# Side-chain replacements in a nanobody designed against a Vibrio MutT/nudix protein

The target is a MutT/nudix family protein from Vibrio.

Target sequence: MKHLSKAIVVQDGKVLVQETVKSSSGAKVIDFPLGRVSDNESATDAARKLIVESDSNNVQHAATFSGVNEKGGRTYYAIFKADAQVKLKLAQSDMPESTRWVAPKDLPLNDFYAEDIDFIKTHLPQYS

Starting nanobody, numbered sequentially along the chain: EVQLVESGGGLVQAGGSLRLSCVASGITVDDELLAWYRQPPGNERDWVATIDDDTTNYADSVKGRFTVSRDNAKNTLYLQMNSLEPEDTATYYCWDKLDKIWGQGTLVTVSS

The predicted pose of the binder on its target:
Amino acid sequence: MKHLSKAIVVQDGKVLVQETVKSSSGAKVIDFPLGRVSDNESATDAARKLIVESDSNNVQHAATFSGVNEKGGRTYYAIFKADAQVKLKLAQSDMPESTRWVAPKDLPLNDFYAEDIDFIKTHLPQYS
Amino acid sequence: EVQLVESGGGLVQAGGSLRLSCVASGITVDDELLAWYRQPPGNERDWVATIDDDTTNYADSVKGRFTVSRDNAKNTLYLQMNSLEPEDTATYYCWDKLDKIWGQGTLVTVSS
Repeated sequence: MKHLSKAIVVQDGKVLVQETVKSSSGAKVIDFPLGRVSDNESATDAARKLIVESDSNNVQHAATFSGVNEKGGRTYYAIFKADAQVKLKLAQSDMPESTRWVAPKDLPLNDFYAEDIDFIKTHLPQYS
Repeated sequence: EVQLVESGGGLVQAGGSLRLSCVASGITVDDELLAWYRQPPGNERDWVATIDDDTTNYADSVKGRFTVSRDNAKNTLYLQMNSLEPEDTATYYCWDKLDKIWGQGTLVTVSS
């Protein structure tokens, strides 16, 4: 059973996404920054650790949603709003993935994991 | 604390074989999203192979030559490398995507 958390970082009406490699095929896929939820750790805190910023007060948690995942647990979507002009980095500077900012209406839904599409359509527009 | 330790690298002649090991602690390799990456000298890290549950996937450049597997009893991920070529020369890294942990790497040098 695995509980996972994705950091949904919104700044200036855009959300931060990562291009990565799909484990099942090696194909490119679009995802959000992802981490494991450890025992005795909230899903929101697990997601917050994926974000590095110059000032810890510049990223505010707005909401967290979840759904059942294929690992017998839940995937959480923790939404953070970053103030304008804040420089953000992901904690993993060595990652082969690339990052970019995309307005929610422009997200290429066919390139996401299917399980993320409900979150993107149902919840994300309210926070962008 | 999660740690990944690679071993099994070395110098090998072209056409030869090596098996790399990645011993995990603090996690169970059984259900993790684990991968092998490699970094040729002076270049970026490139994806080599992934194992997710029982599903394995390979970069086109290594398909048919490399095989990833795991031994749950030893908590170890393996990369069997056959028909090695000089362009396979690189430092090989084990990667745990969910915990965001790299191993320290093991050097493979393939001489012509």

All structures here are computed, and every effect on binding is a prediction drawn from them rather than a measurement.

1. Versus the starting design, the binder mutant Lys97→Tyr/Lys100→Asn is predicted to bind worse. Both replacements remove a positive charge from CDR3, the third binding loop. Neither design can be placed reliably on the target, so no contact explains the loss. The starting design remains the incumbent, the best design so far and the parent of the next mutant.

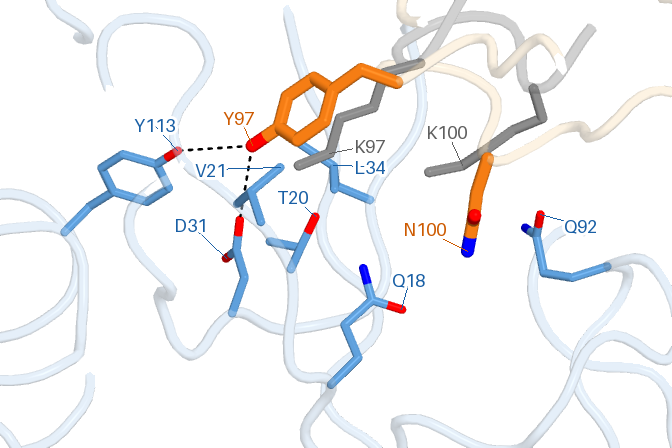
Lys97→Tyr/Lys100→Asn, with old side chains in gray, new ones in orange, and target residues including Thr20, Leu34 and Gln92 in blue. Each close-up shows one of several predicted models, with close polar atoms joined by dashes; the discussion ignores those that don't recur across predictions.

2. Bearing Leu98→Lys/Lys100→Asn, the nanobody is predicted to bind less strongly. CDR3 keeps its net charge but gives up a hydrophobic side chain. The binding geometry is again uncertain, and although both mutants so far contain Asn100, neither isolates its effect.

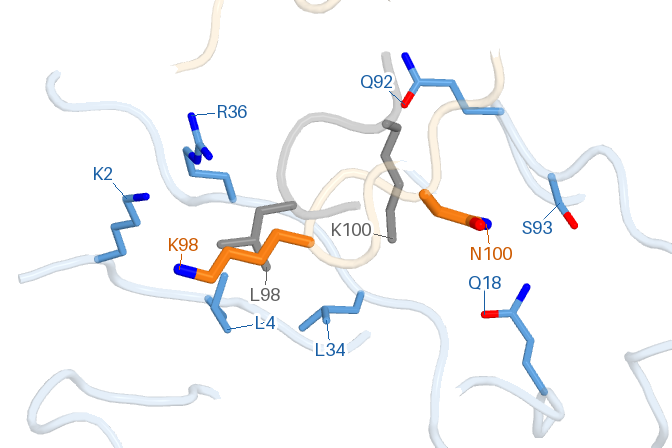
Leu98→Lys/Lys100→Asn, shown with target Lys2, Leu4, Arg36 and Gln92.

3. With Lys97→Asn, the binder is expected to bind less tightly. This single replacement suggests that the length or charge of lysine is useful here, though there is no dependable model of the complex to show why.

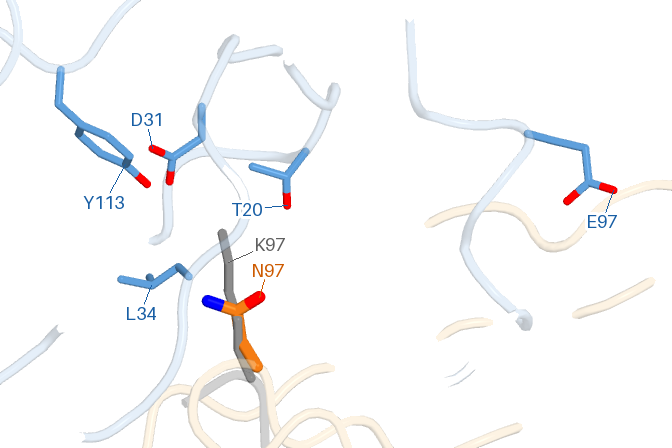
Lys97→Asn, shown with target Thr20, Asp31, Leu34 and Glu97.

4. Introducing Glu32→Arg/Thr50→Gly leaves the predicted affinity about the same. A charge is reversed in CDR1 and a side chain removed from CDR2, yet the nanobody still finds no well-defined position on the target. Neither replacement is kept.

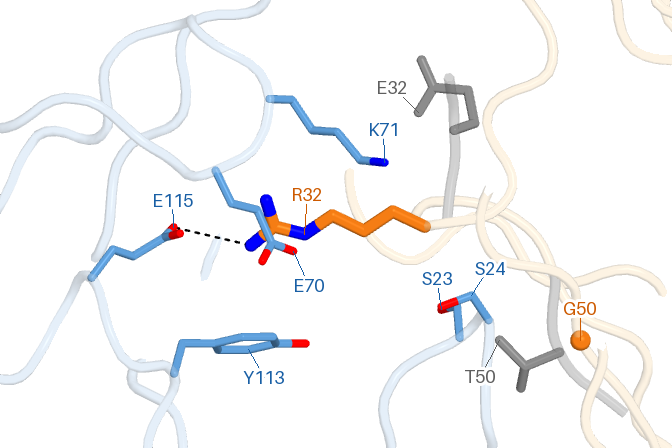
Glu32→Arg/Thr50→Gly, with the old binder laid onto the new pose near target Ser23, Glu70, Lys71 and Glu115.

5. For Glu32→Leu, predicted binding holds roughly level. Like the preceding mutant, this one suggests that the starting design depends little on an acid at position 32. The hydrophobic substitute brings no clearer binding geometry, and the incumbent stays.

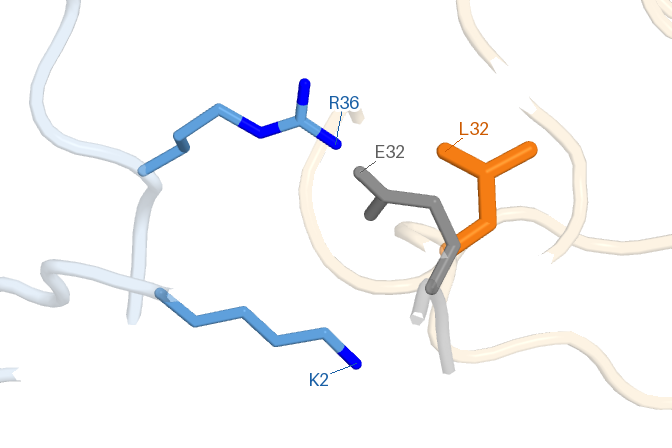
Glu32→Leu, shown with target Lys2 and Arg36.

6. Relative to the incumbent, computed binding deteriorates with Asp52→Thr/Lys97→Glu. CDR2 loses an acid while CDR3 gains one in place of a base. The result agrees with the earlier losses on replacing Lys97, but the contacts are unresolved and either change could be responsible.

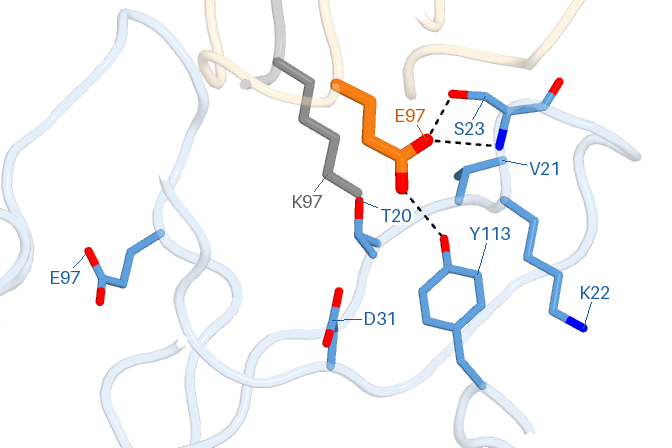
The Lys97→Glu replacement, shown with target Thr20, Lys22, Asp31 and Glu97.

7. Against the incumbent, Thr50→Asn is predicted to bind worse. A small, β-branched alcohol in CDR2 becomes an amide. Without a trustworthy placement of either design, the cause remains open.

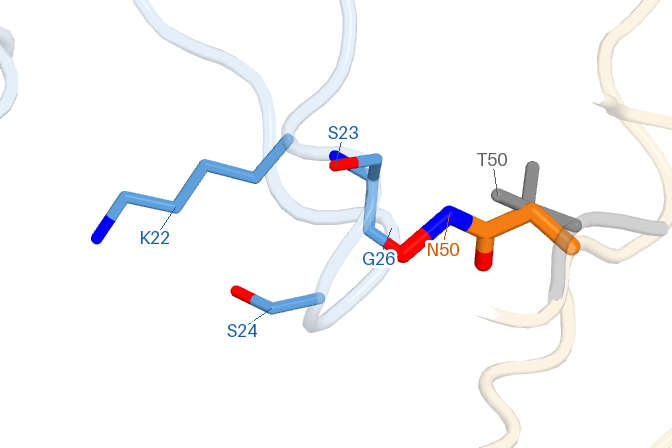
Thr50→Asn, shown with target Lys22, Ser23, Ser24 and Gly26.

8. Carrying Asp52→Arg, the nanobody binds less strongly in the prediction. A short acid in CDR2 gives way to a long base, so either charge or bulk may be at fault. The modelled complexes are too uncertain to distinguish the two.

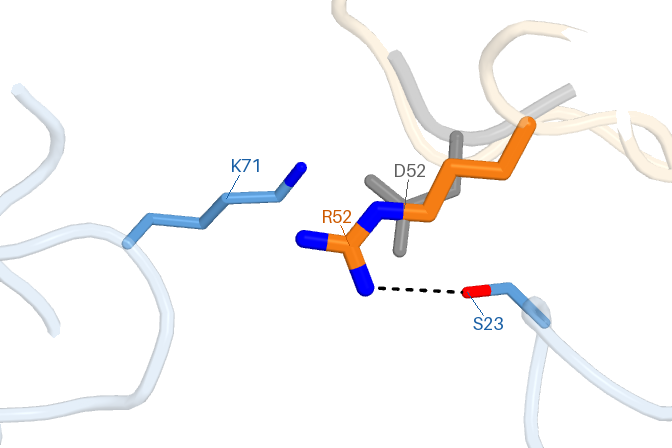
Asp52→Arg, shown with target Ser23 and Lys71.

9. With Glu32→Val/Asp99→Tyr, binding is expected to be less tight. Two acids are lost, and the orientation on the target remains unsettled. Because leucine is tolerated at position 32, suspicion falls on the removal of Asp99 from CDR3, although that replacement is not tested alone.

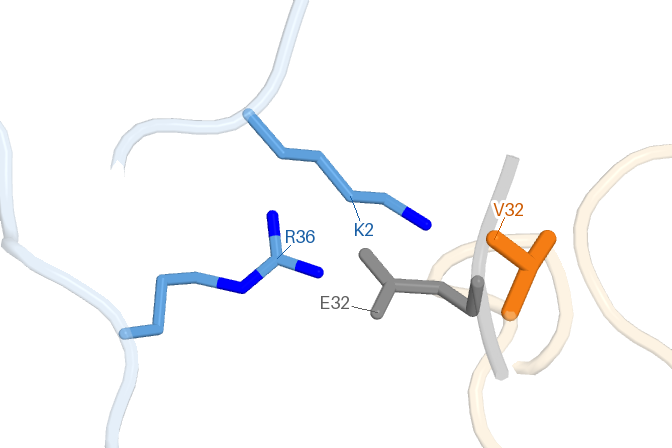
The Glu32→Val replacement, shown with target Lys2 and Arg36.

10. Introducing Leu33→Ile/Lys100→His increases the predicted affinity, and the nanobody now takes up a well-defined position. In CDR3, His100 forms a hydrogen bond to the backbone of target Leu34 and rests against target Gln92. In CDR1, Ile33 only grazes target Ser23 and Lys71. These contacts make histidine the likelier contributor, but isoleucine could act by shaping its loop. The double mutant becomes the incumbent.

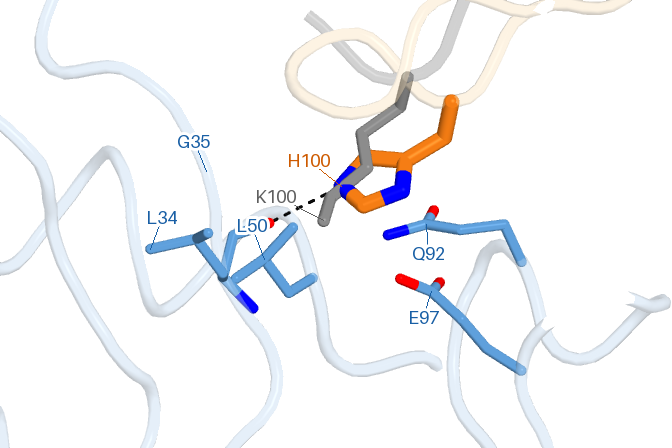
The Lys100→His replacement, shown with target Leu34, Gly35, Leu50 and Gln92.

11. For Lys97→Arg, predicted binding worsens. The lysine lightly brushes target Thr20, Val21, Leu34 and Glu97, whereas arginine hydrogen-bonds to Thr20, lies against Thr20 and Leu34, and forms a salt bridge with target Asp31. Elsewhere, binder Trp47 exchanges target Ser25 for Val21, and binder Asn57 and Trp95 lose contact with target Ser24 and Pro96, respectively. The local gains do not explain the result; accommodating the larger guanidinium group may cost more than it returns.

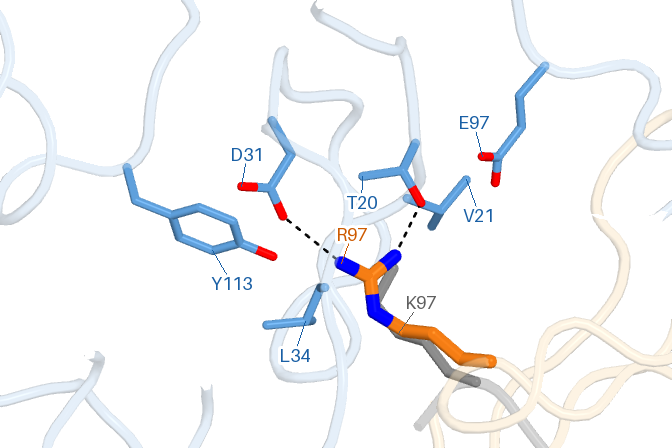
Lys97→Arg, shown with target Thr20, Val21, Asp31 and Leu34.

12. Relative to the incumbent, computed binding deteriorates with Glu32→Met/Lys97→Leu. Binder Glu32 forms a salt bridge with target Arg36 that methionine cannot reproduce, and leucine strips position 97 of its polar tip. The mutant no longer has a reliable placement, and the loss cannot be assigned to either replacement alone.

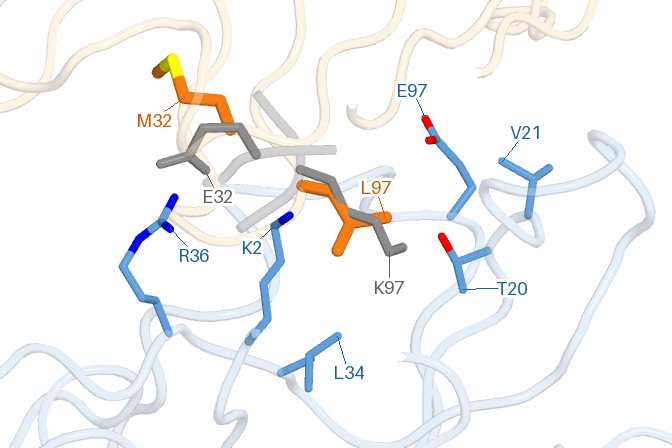
Glu32→Met/Lys97→Leu, shown with target Thr20, Leu34, Arg36 and Glu97.

13. Versus the incumbent, His100→Asp is predicted to bind worse. The nanobody adopts a different pose, in which aspartate lacks the hydrogen bond to target Leu34 and makes only glancing contact with target Gln92. A plausible reason is that a carboxylate is costly to remove from water at a site offering it no positive partner.

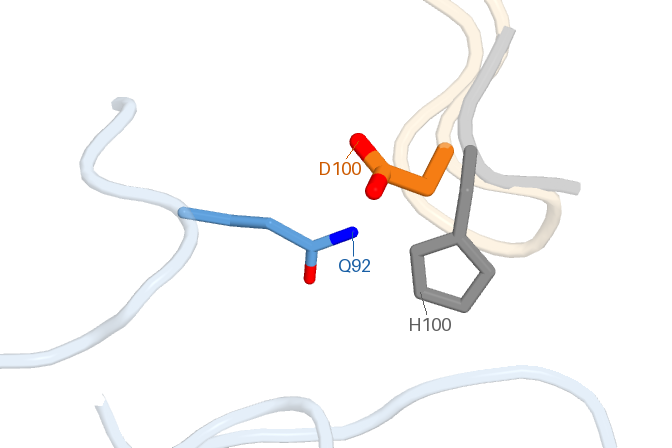
His100→Asp, with the old binder laid onto the new pose near target Gln92.

14. Bearing His100→Asn, the nanobody is predicted to bind far more strongly. Asparagine hydrogen-bonds to the backbone of target Gln92 in place of that of Leu34, and the binder's framework residue Tyr37 gains a hydrogen bond and close packing with target Asp94. Binder Trp47, Asn57 and Trp95 give up their respective contacts with target Ser25, Ser24 and Pro96, while binder Glu44 approaches the like-charged target Glu97. Since the similarly sized aspartate fares poorly, the neutral amide and its ability to donate hydrogen bonds probably matter. Asn100 joins Ile33 in the new incumbent.

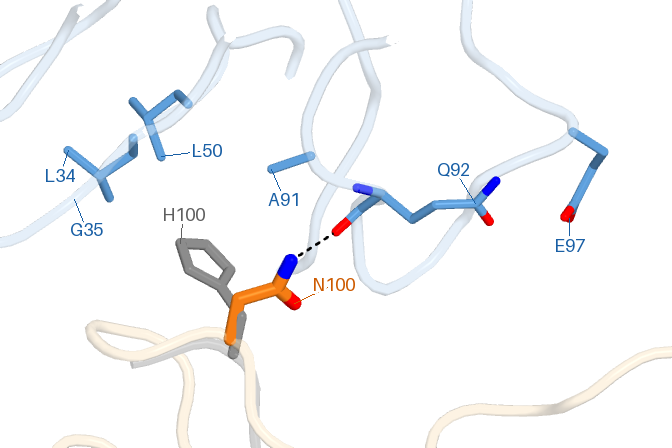
His100→Asn, shown with target Leu34, Leu50, Ala91 and Gln92.

15. With Asp31→Gln, the binder is expected to bind much less tightly. Either side chain at this CDR1 position scarcely reaches target Lys2, so direct contact does not account for so large a loss. Farther away, binder Tyr37 releases target Asp94, and binder Trp47 and Asn57 return to target Ser25 and Ser24. The aspartate may help maintain the incumbent's arrangement, through loop shape or longer-range attraction to the lysine.

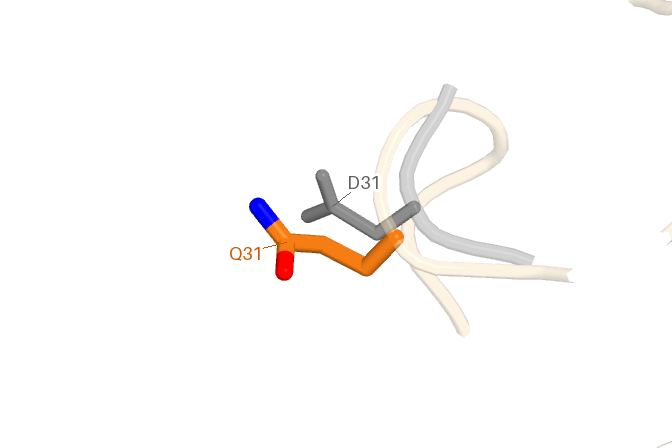
Binder Asp31→Gln, with no target residue close enough to be drawn.

16. Introducing Trp95→Lys/Asn100→Tyr sharply decreases the predicted affinity. In CDR3, Lys95 keeps the tryptophan's contact with target Asp94 and adds a salt bridge. Tyr100 trades the bond to target Gln92 for hydrogen bonds to target Gln18 and the Leu34 backbone, and spreads across Leu34, Gln92, Ser93 and Asp94. Binder Asp52 gains a salt bridge to target Lys2 but loses its hydrogen bond to target Ser23, and binder Tyr37 again parts from Asp94. The new contacts may be displacing more valuable ones.

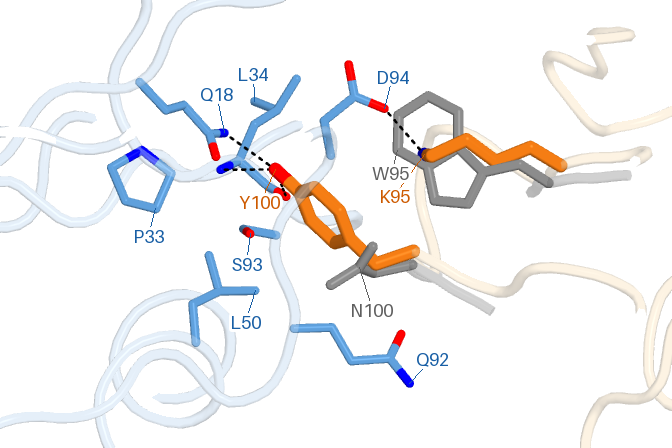
Trp95→Lys/Asn100→Tyr, shown with target Gln18, Leu34, Gln92 and Asp94.

17. For Leu98→Phe/Asn100→Asp, predicted binding worsens greatly. In the incumbent, Leu98 nestles against target Lys2, Leu4 and Arg36, and Asn100 bonds to the backbone of target Gln92; the mutant cannot be positioned with any certainty. Phenylalanine may fit the leucine's site poorly, and aspartate has already proved unfavorable at position 100, but their shares of the loss are unknown.

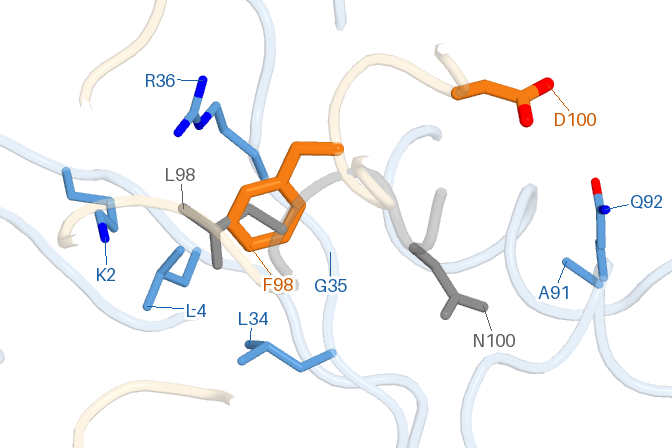
Leu98→Phe/Asn100→Asp, shown with target Lys2, Leu4, Arg36 and Gln92.

18. Relative to the incumbent, computed binding improves with Thr55→Asp/Asn100→Gln. In CDR2, the threonine's contact with target Ser24 gives way to a salt bridge between Asp55 and target Lys71. Gln100, one methylene longer than asparagine, hydrogen-bonds to the backbone of target Leu34 and fits against target Leu50 and Ala91, while its own backbone bonds to target Gln92. Binder Asp52 also gains a salt bridge to target Lys2, and binder Trp95 settles against target Gln92 and Ser93. Better charge pairing and longer reach may both contribute, and both replacements pass into the incumbent.

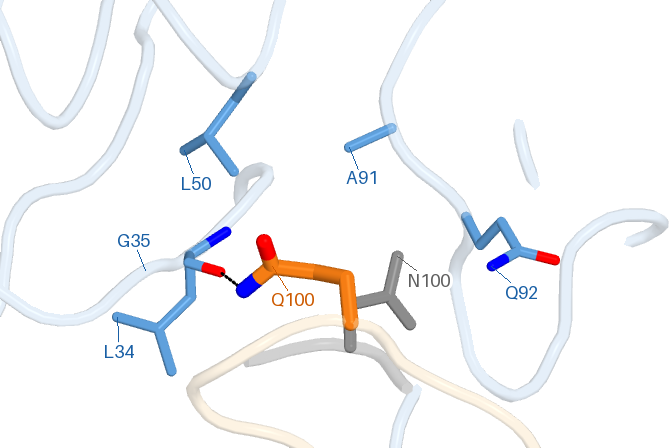
The Asn100→Gln replacement, shown with target Leu34, Leu50, Ala91 and Gln92.

19. Versus the incumbent, Asp53→Gln is predicted to bind far worse. This CDR2 aspartate forms salt bridges with target Lys2 and Lys71, whereas glutamine makes no lasting contact. The nanobody shifts, and its Tyr37 leaves target Asp94 for the backbone of Ser93. New hydrogen bonds from binder Asp31 to target Lys2 and from binder Trp47 to target Asp94 evidently fail to compensate. The charge at position 53 appears to anchor CDR2, and the aspartate is retained.

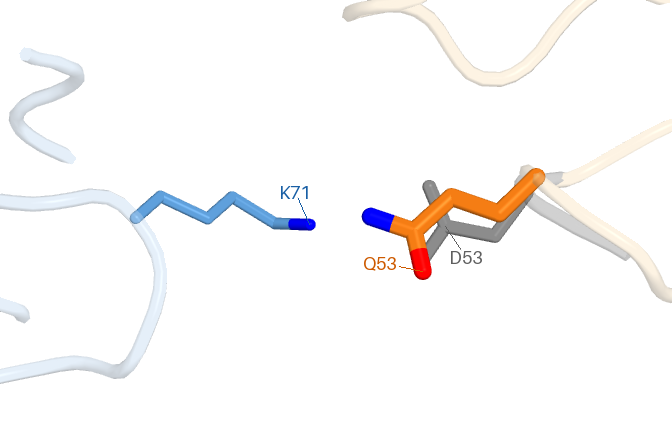
Asp53→Gln, with the old binder laid onto the new pose near target Lys71.

The best design is mutant 18, which differs from the start by Leu33→Ile/Thr55→Asp/Lys100→Gln. It is predicted to bind far better than the starting nanobody, and its interface is modelled with confidence.

Final sequence: EVQLVESGGGLVQAGGSLRLSCVASGITVDDEILAWYRQPPGNERDWVATIDDDDTNYADSVKGRFTVSRDNAKNTLYLQMNSLEPEDTATYYCWDKLDQIWGQGTLVTVSS

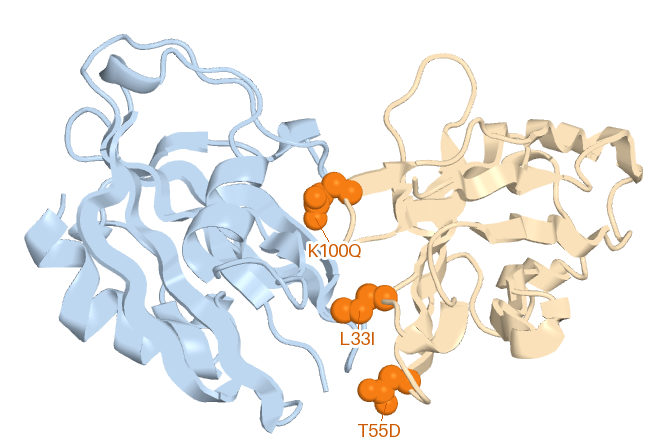
The whole final complex, with the target in pale blue, the binder in pale orange, and side chains that differ from the start as orange spheres.

The predictions favor a binder that meets this target's basic residues with acids. Binder Asp52 and Asp53 pair with target Lys2 and Lys71, binder Asp55 joins them at Lys71, and binder Glu32 and Asp99 pair with target Arg36. The evidence is most direct for Asp53. Aspartate is also preferred to glutamine at binder position 31, despite making little contact.

At binder position 100, they favor a neutral amide that can hydrogen-bond to the target backbone, at least with Ile33 present and the rest of CDR3 intact. Glutamine there also reaches target Leu50 and Ala91. Nearby, the best design keeps Leu98 against target Lys2, Leu4 and Arg36, and Lys97 bonded to target Thr20. Its aromatic residues Tyr37, Trp95 and Trp102 cover the target loop from Gln92 to Asp94, while its Trp47, Thr50 and Asn57 meet the target stretch from Val21 to Gly26.

The models argue against removing the CDR2 acids, placing aspartate at position 100, or replacing Lys97. Aromatic residues at binder positions 98 and 100 and lysine at 95 are suspect too, though tested only in double mutants. A richer set of local contacts can accompany weaker predicted binding, so each replacement is best judged across the whole interface. The hydrogen bond between binder Tyr37 and target Asp94 deserves particular care, since it appears with a large predicted gain and disappears in several of the large losses.